Interviewer: A phenylalanine flanked by glutamate and leucine sits amid this site on the addiction module antidote protein from Pseudomonadota.

The target is: MSYLPTEQDLTTQKFDVVEFLQTEEEMQFYLAEMLEEGTPDEIIQALNDIARARGIAQLAKDTGLGRESLYKTLSQGSKPRFETILSIIRALGMQLSTVPKQEVRIA

The starting antibody Fv is: VH: QVQLVQSGAEVKKPGASVKVSCKAFGYTTDNYFMHWVRQAPGQGLEWVGWIYPGDGKTRYAQKFQGRVTMTRDTSISTAYMELSRLRSDDTAVYYCARQKNLHFLILGSWGQGTMVTVSS VL: DIQMTQSPSSVSASVGDRVTIACQASQYIDNGLNWYQQRPGKAPQLLIYKASKLQSGVPSRFSGSGSGTDFTLTINSLQPEDFATYYCQQAEFSDLTFGGGTKLEIK

Designer: That is target Phe20. Antibody residues are marked heavy or light, all others are the target's, and numbering is sequential along each chain. Every structure and binding outcome here comes from computation, not measurement.

Interviewer: How do light Lys53Arg and Phe93Tyr affect the favourability of binding?

Designer: It is predicted to rise, making this the template, the design we build on. Light 53 still forms a salt bridge with Glu42, and light 93 still lies along Thr12, Gln13 and Lys14, so the contacts don't explain the gain.

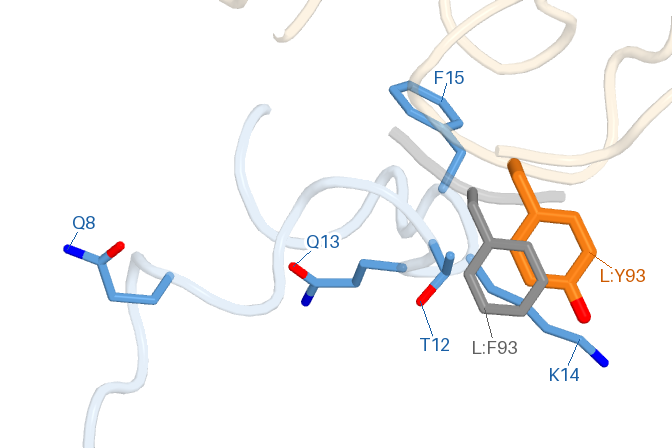
Light Phe93Tyr beside Thr12, Gln13 and Lys14, with the old side chain gray, the new orange and target residues blue. Throughout, dashed lines are the polar contacts of just the one model drawn; the text follows the consensus of the predictions, so the two can differ.

Interviewer: How would heavy Trp50Met and light Ser94Glu change engagement?

Designer: Modelled engagement is about unchanged, so the template stays. Heavy 50 trades Phe20 for Phe15. Light Glu94 keeps the main-chain hydrogen bond with Gln13, which needs no serine hydroxyl.

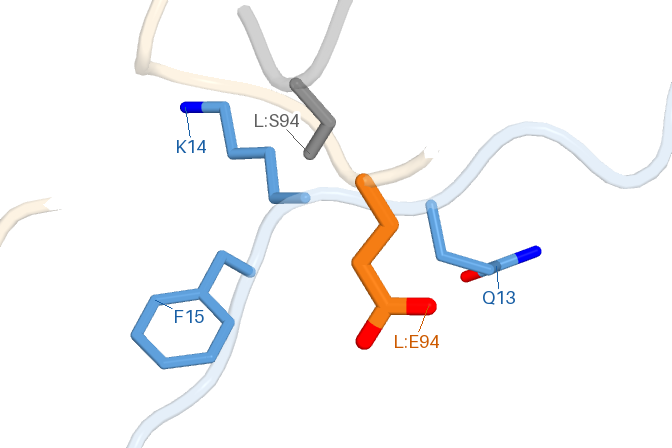
Light Ser94Glu beside Gln13 and Phe15.

Interviewer: Is binding impaired by heavy Tyr32Arg and Leu102Tyr with light Asp95Tyr?

Designer: No, predicted binding is preserved. Heavy 32 swaps its hydrogen bond to Glu33 for a salt bridge, heavy 102 leaves Val17 for Glu26, Phe29 and Tyr30, and light 95 adds Leu10. With no net gain, none is kept.

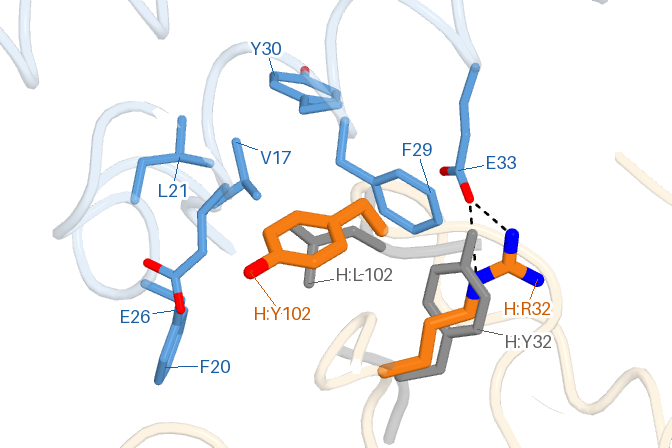
Heavy Leu102Tyr and Tyr32Arg near Phe29, Tyr30 and Glu33.

Interviewer: Do heavy Tyr32His and light Ser94Arg bring stronger binding?

Designer: No, computed binding matches the template, which stays. Heavy 32 gives up Glu33 for Phe29, while light Arg94 keeps its main-chain bond and stretches along Gln13 to Phe15, perhaps compensating.

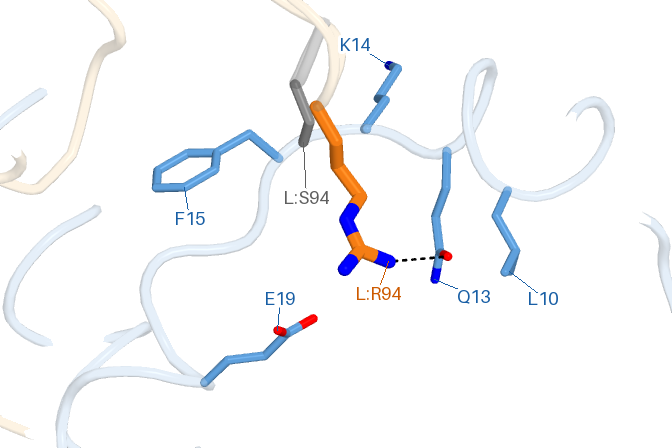
Light Ser94Arg beside Gln13, Lys14 and Phe15.

Interviewer: What happens to favourability with heavy Tyr52Glu and Leu105Ile?

Designer: It is predicted to fall, so both are dropped. Heavy 105 still touches Phe15, but heavy 52 loses its hydrogen bond to Glu26. Placing two carboxylates close together probably adds repulsion.

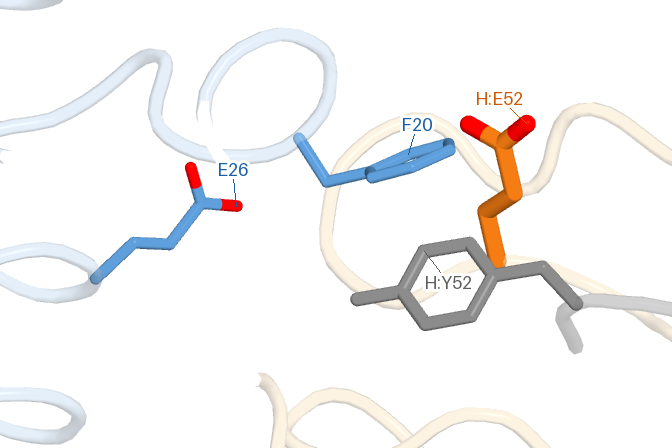
Heavy Tyr52Glu beside Phe20 and Glu26.

Interviewer: How would light Arg53Leu and Ser94Phe alter engagement?

Designer: They weaken it in the model, and the template stands. Leucine cannot form the Glu42 salt bridge, and phenylalanine loses the bonds to Gln13's backbone. Its new packing, reaching Phe15 and Phe20, apparently cannot repay those losses.

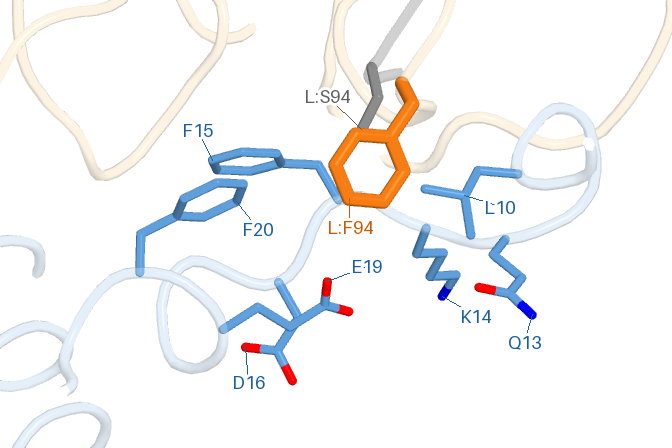
Light Ser94Phe near Gln13, Phe15 and Phe20.

Interviewer: Do heavy His103Ile and light Tyr93Leu impair binding?

Designer: Yes, predicted binding suffers, and neither is kept. Heavy 103 retains Val17, Tyr30 and Met34, but light 93 now reaches only Thr12. Covering that target loop may take a broad ring.

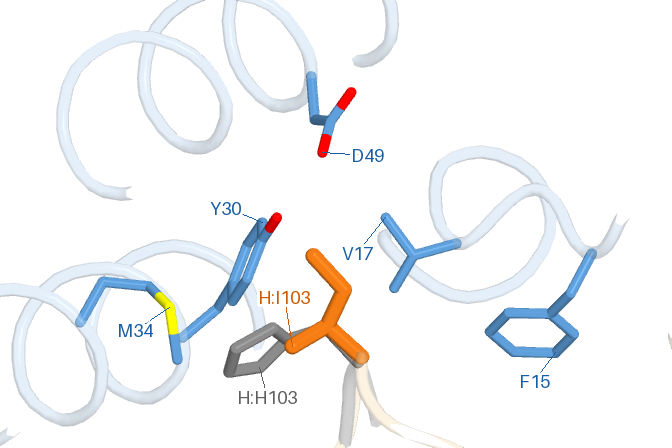
Heavy His103Ile among Val17, Tyr30 and Met34.

Interviewer: Do heavy His103Ser and Phe104His give stronger binding than the template?

Designer: No, expected binding is similar, so the template stays. Serine still meets Val17 and Tyr30, while both positions largely release Met34, suggesting that contact is dispensable here.

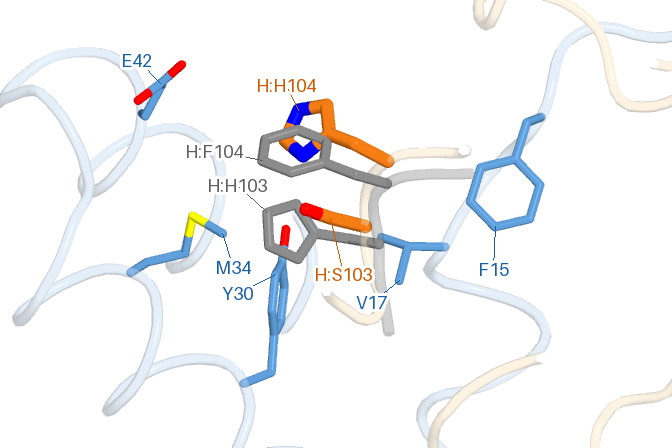
Heavy His103Ser and Phe104His near Val17, Tyr30 and Met34.

Interviewer: How does favourability respond to heavy Lys100Arg and Leu102Ile?

Designer: It is essentially unaffected in the prediction, and neither carries forward. Arginine gains a salt bridge with Glu37, and isoleucine adds Tyr30 to its Val17 contact. The charge pair may only repay the cost of shedding water.

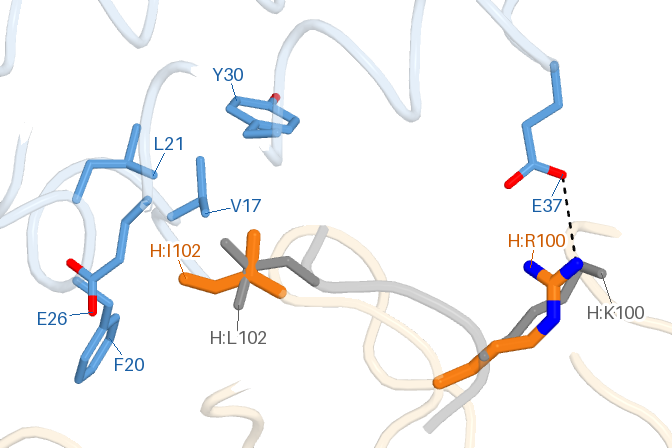
Heavy Leu102Ile and Lys100Arg near Val17, Tyr30 and Glu37.

Interviewer: What would heavy Asn31Leu and Leu102Arg do to engagement?

Designer: They strengthen modelled engagement, and this step becomes the template. Heavy Leu31 touches Glu25 as well as Phe29. Heavy Arg102 leaves Val17, lies against Glu26, Phe29 and Tyr30, and hydrogen-bonds to Phe20's backbone, while its own backbone bonds to Glu33. A long side chain with a donor tip plausibly suits this acidic, aromatic surface, though neither substitution is isolated.

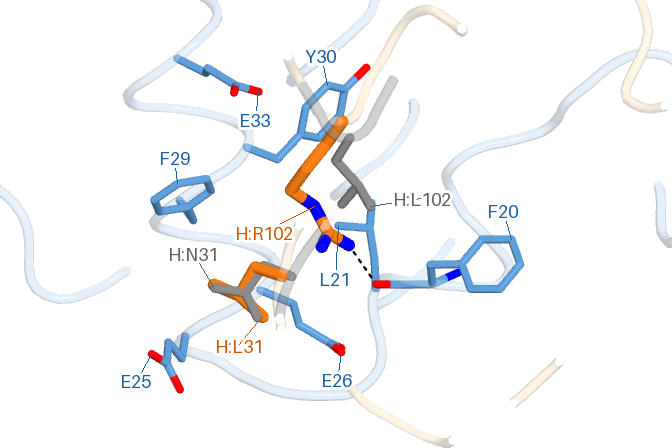
Heavy Leu102Arg and Asn31Leu near Phe20, Glu25, Glu26 and Phe29.

Interviewer: Is binding impaired by heavy Asn101Gly and light Arg53Lys?

Designer: No, it is predicted to hold, and the template is unchanged. Glycine nearly loses contact with Glu33, while lysine keeps the Glu42 salt bridge and adds a bond to Glu37's backbone. Either positive residue seems to serve.

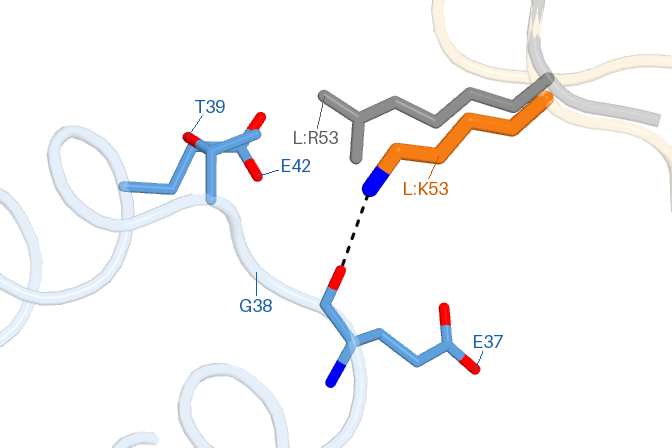
Light Arg53Lys beside Glu37 and Glu42.

Interviewer: Does stronger binding result from heavy His103Ser and light Glu92Tyr?

Designer: No, computed binding is level, so neither is adopted. Serine touches Val17 besides Tyr30, and tyrosine keeps the main-chain bond with Phe15 while resting on Lys14. Lost polar links to Glu33 and Glu19 elsewhere may offset this.

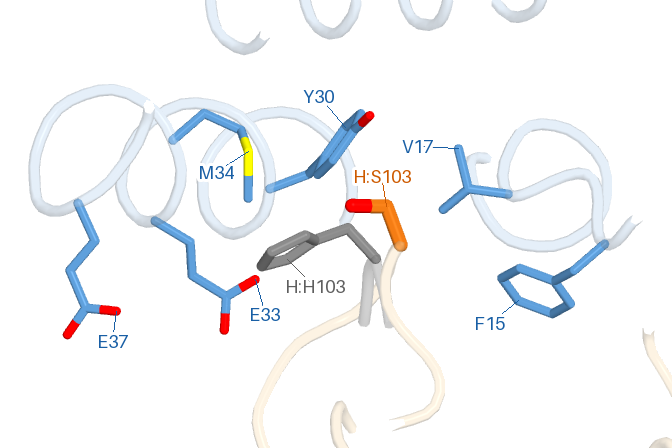
Heavy His103Ser near Val17 and Tyr30.

Interviewer: How is favourability affected by heavy Trp50Gly and Arg59Ser?

Designer: It goes down in the model, so both are discarded. Tryptophan's packing against Phe20 and arginine's bond to Leu10's backbone vanish. The replacements seem too short to reach the target.

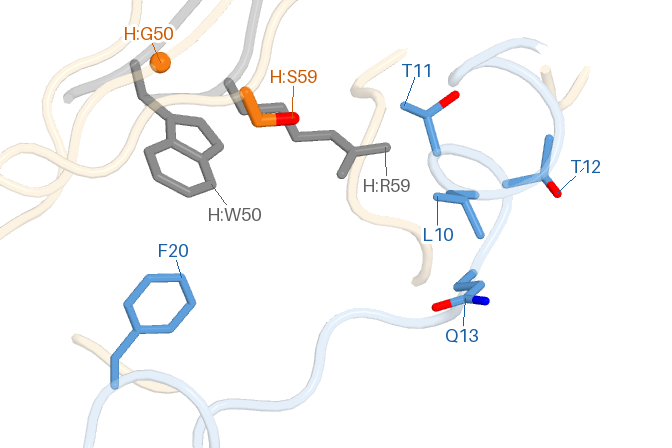
Heavy Arg59Ser and Trp50Gly with Leu10, Gln13 and Phe20.

Interviewer: How would heavy Tyr52Arg and light Ser56Gly change engagement?

Designer: Predicted engagement weakens, and the template stays. Light 56 makes no lasting contact either way. Heavy Arg52 forms a salt bridge with Glu26, but heavy Arg102 loses its hold on Glu26 and Phe20's backbone. The two arginines may compete.

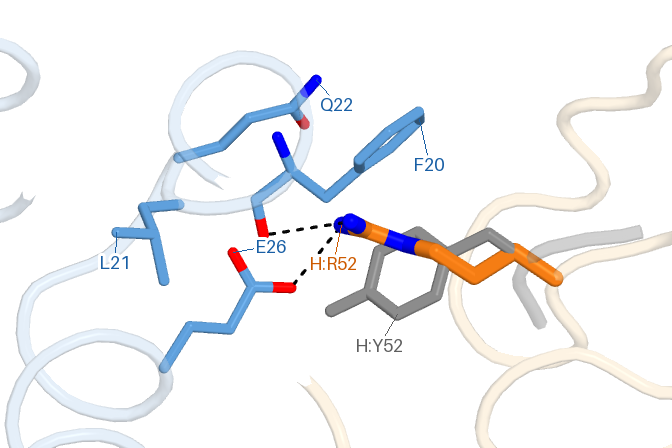
Heavy Tyr52Arg beside Phe20 and Glu26.

Interviewer: Do heavy Arg102Tyr and light Asp95Ala impair binding?

Designer: Yes, in the prediction, so neither stays. Tyrosine keeps Phe29 and Tyr30 but loses Glu26 and the bond to Phe20's backbone, while alanine lets go of Thr11. Either change could be responsible.

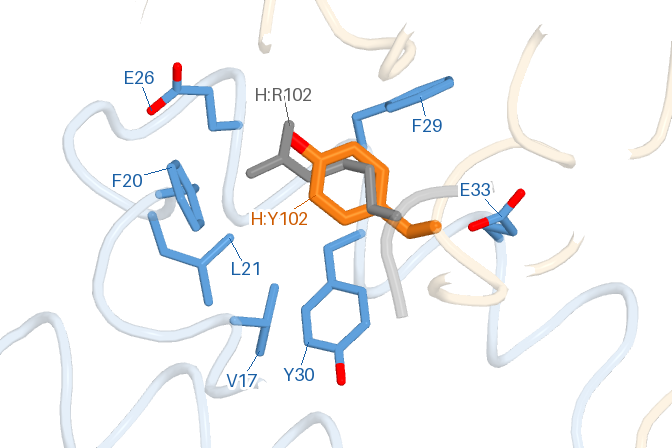
Heavy Arg102Tyr among Phe20, Phe29 and Tyr30.

Interviewer: Do heavy Tyr52Trp and light Tyr93Arg bring stronger binding?

Designer: No, modelled binding weakens, and the template stands. Tryptophan touches Glu26 without tyrosine's hydrogen bond, and light 93 loses Gln13 and Lys14. The antibody also shifts on the target, blurring the cause.

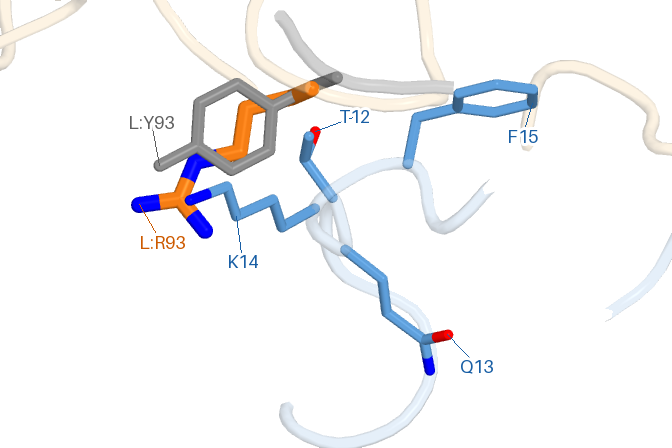
Light Tyr93Arg beside Thr12, Gln13 and Lys14.

Interviewer: What do heavy Arg59Ile and Arg102His do to favourability?

Designer: It is predicted to stay about level, so we keep the template. Histidine preserves the bond to Phe20's backbone, which may matter more than charge. Isoleucine loses Leu10, hinting that removing heavy Trp50 is the costlier half of the earlier pair.

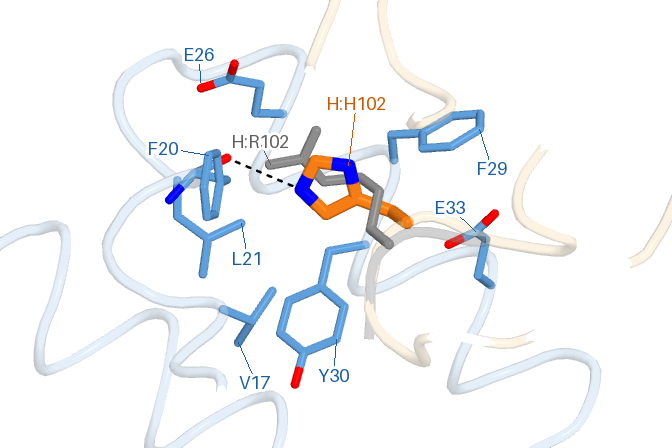
Heavy Arg102His among Phe20, Phe29 and Tyr30.

Interviewer: How would heavy Leu31Phe, Asn101Gln and His103Ser change engagement?

Designer: They strengthen predicted engagement, and all three are kept. Heavy Phe31 adds Glu26 to Glu25 and Phe29, heavy 101 moves from Glu33 to Met34, and heavy Ser103 adds Val17. That serine also appears in two neutral steps, so the ring or the longer amide may contribute more, but neither is isolated.

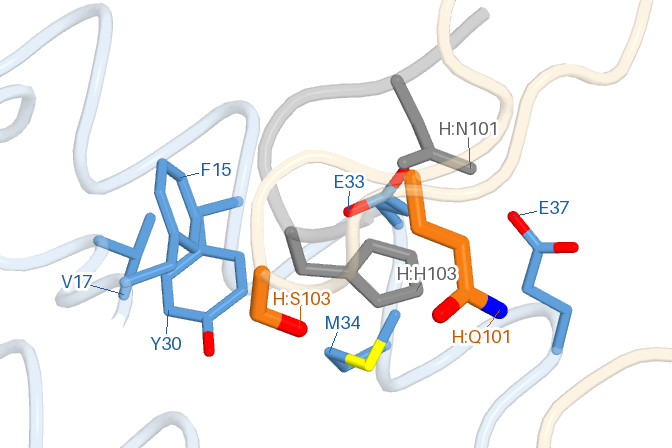
Heavy His103Ser and Asn101Gln near Val17, Tyr30 and Met34.

Interviewer: Which design comes out best overall?

Designer: This one, with predicted binding far better than at the start and moderate confidence in its modelled interface. It carries heavy Asn31Phe, Asn101Gln, Leu102Arg and His103Ser, plus light Lys53Arg and Phe93Tyr.

Its sequence is: VH: QVQLVQSGAEVKKPGASVKVSCKAFGYTTDFYFMHWVRQAPGQGLEWVGWIYPGDGKTRYAQKFQGRVTMTRDTSISTAYMELSRLRSDDTAVYYCARQKQRSFLILGSWGQGTMVTVSS VL: DIQMTQSPSSVSASVGDRVTIACQASQYIDNGLNWYQQRPGKAPQLLIYKASRLQSGVPSRFSGSGSGTDFTLTINSLQPEDFATYYCQQAEYSDLTFGGGTKLEIK

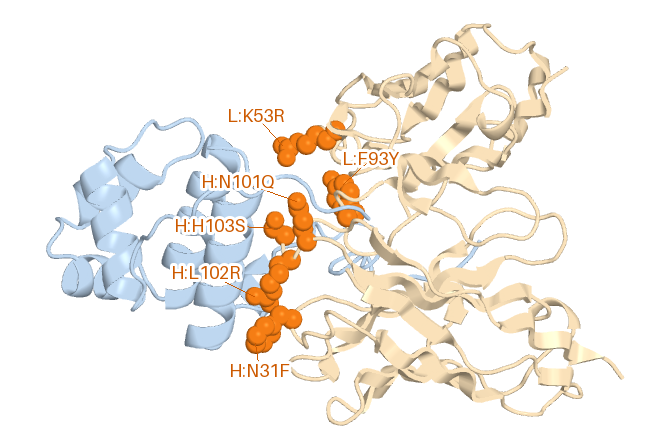
The final complex, with the target pale blue, the antibody pale orange and substituted side chains as orange spheres.

Interviewer: So what does this target want from a binder?

Designer: The predictions favour aromatic cover for Phe15 and Phe20 from heavy Phe33, Trp50 and Tyr52, with that tyrosine also bonding to Glu26. Along the helix bearing Phe29, they favour a large hydrophobic residue at heavy 31 and, at heavy 102, a donor that reaches Phe20's backbone. Heavy 103 can be small. They also favour a positive charge at light 53 facing Glu42, a ring at light 93, and main-chain bonds from light 92 and 94 to Phe15 and Gln13.

Because substitutions come in groups, the warnings are inferences: avoid replacing heavy Tyr52, stripping heavy 50 of its side chain, or trading the light chain's polar anchors for hydrophobic bulk.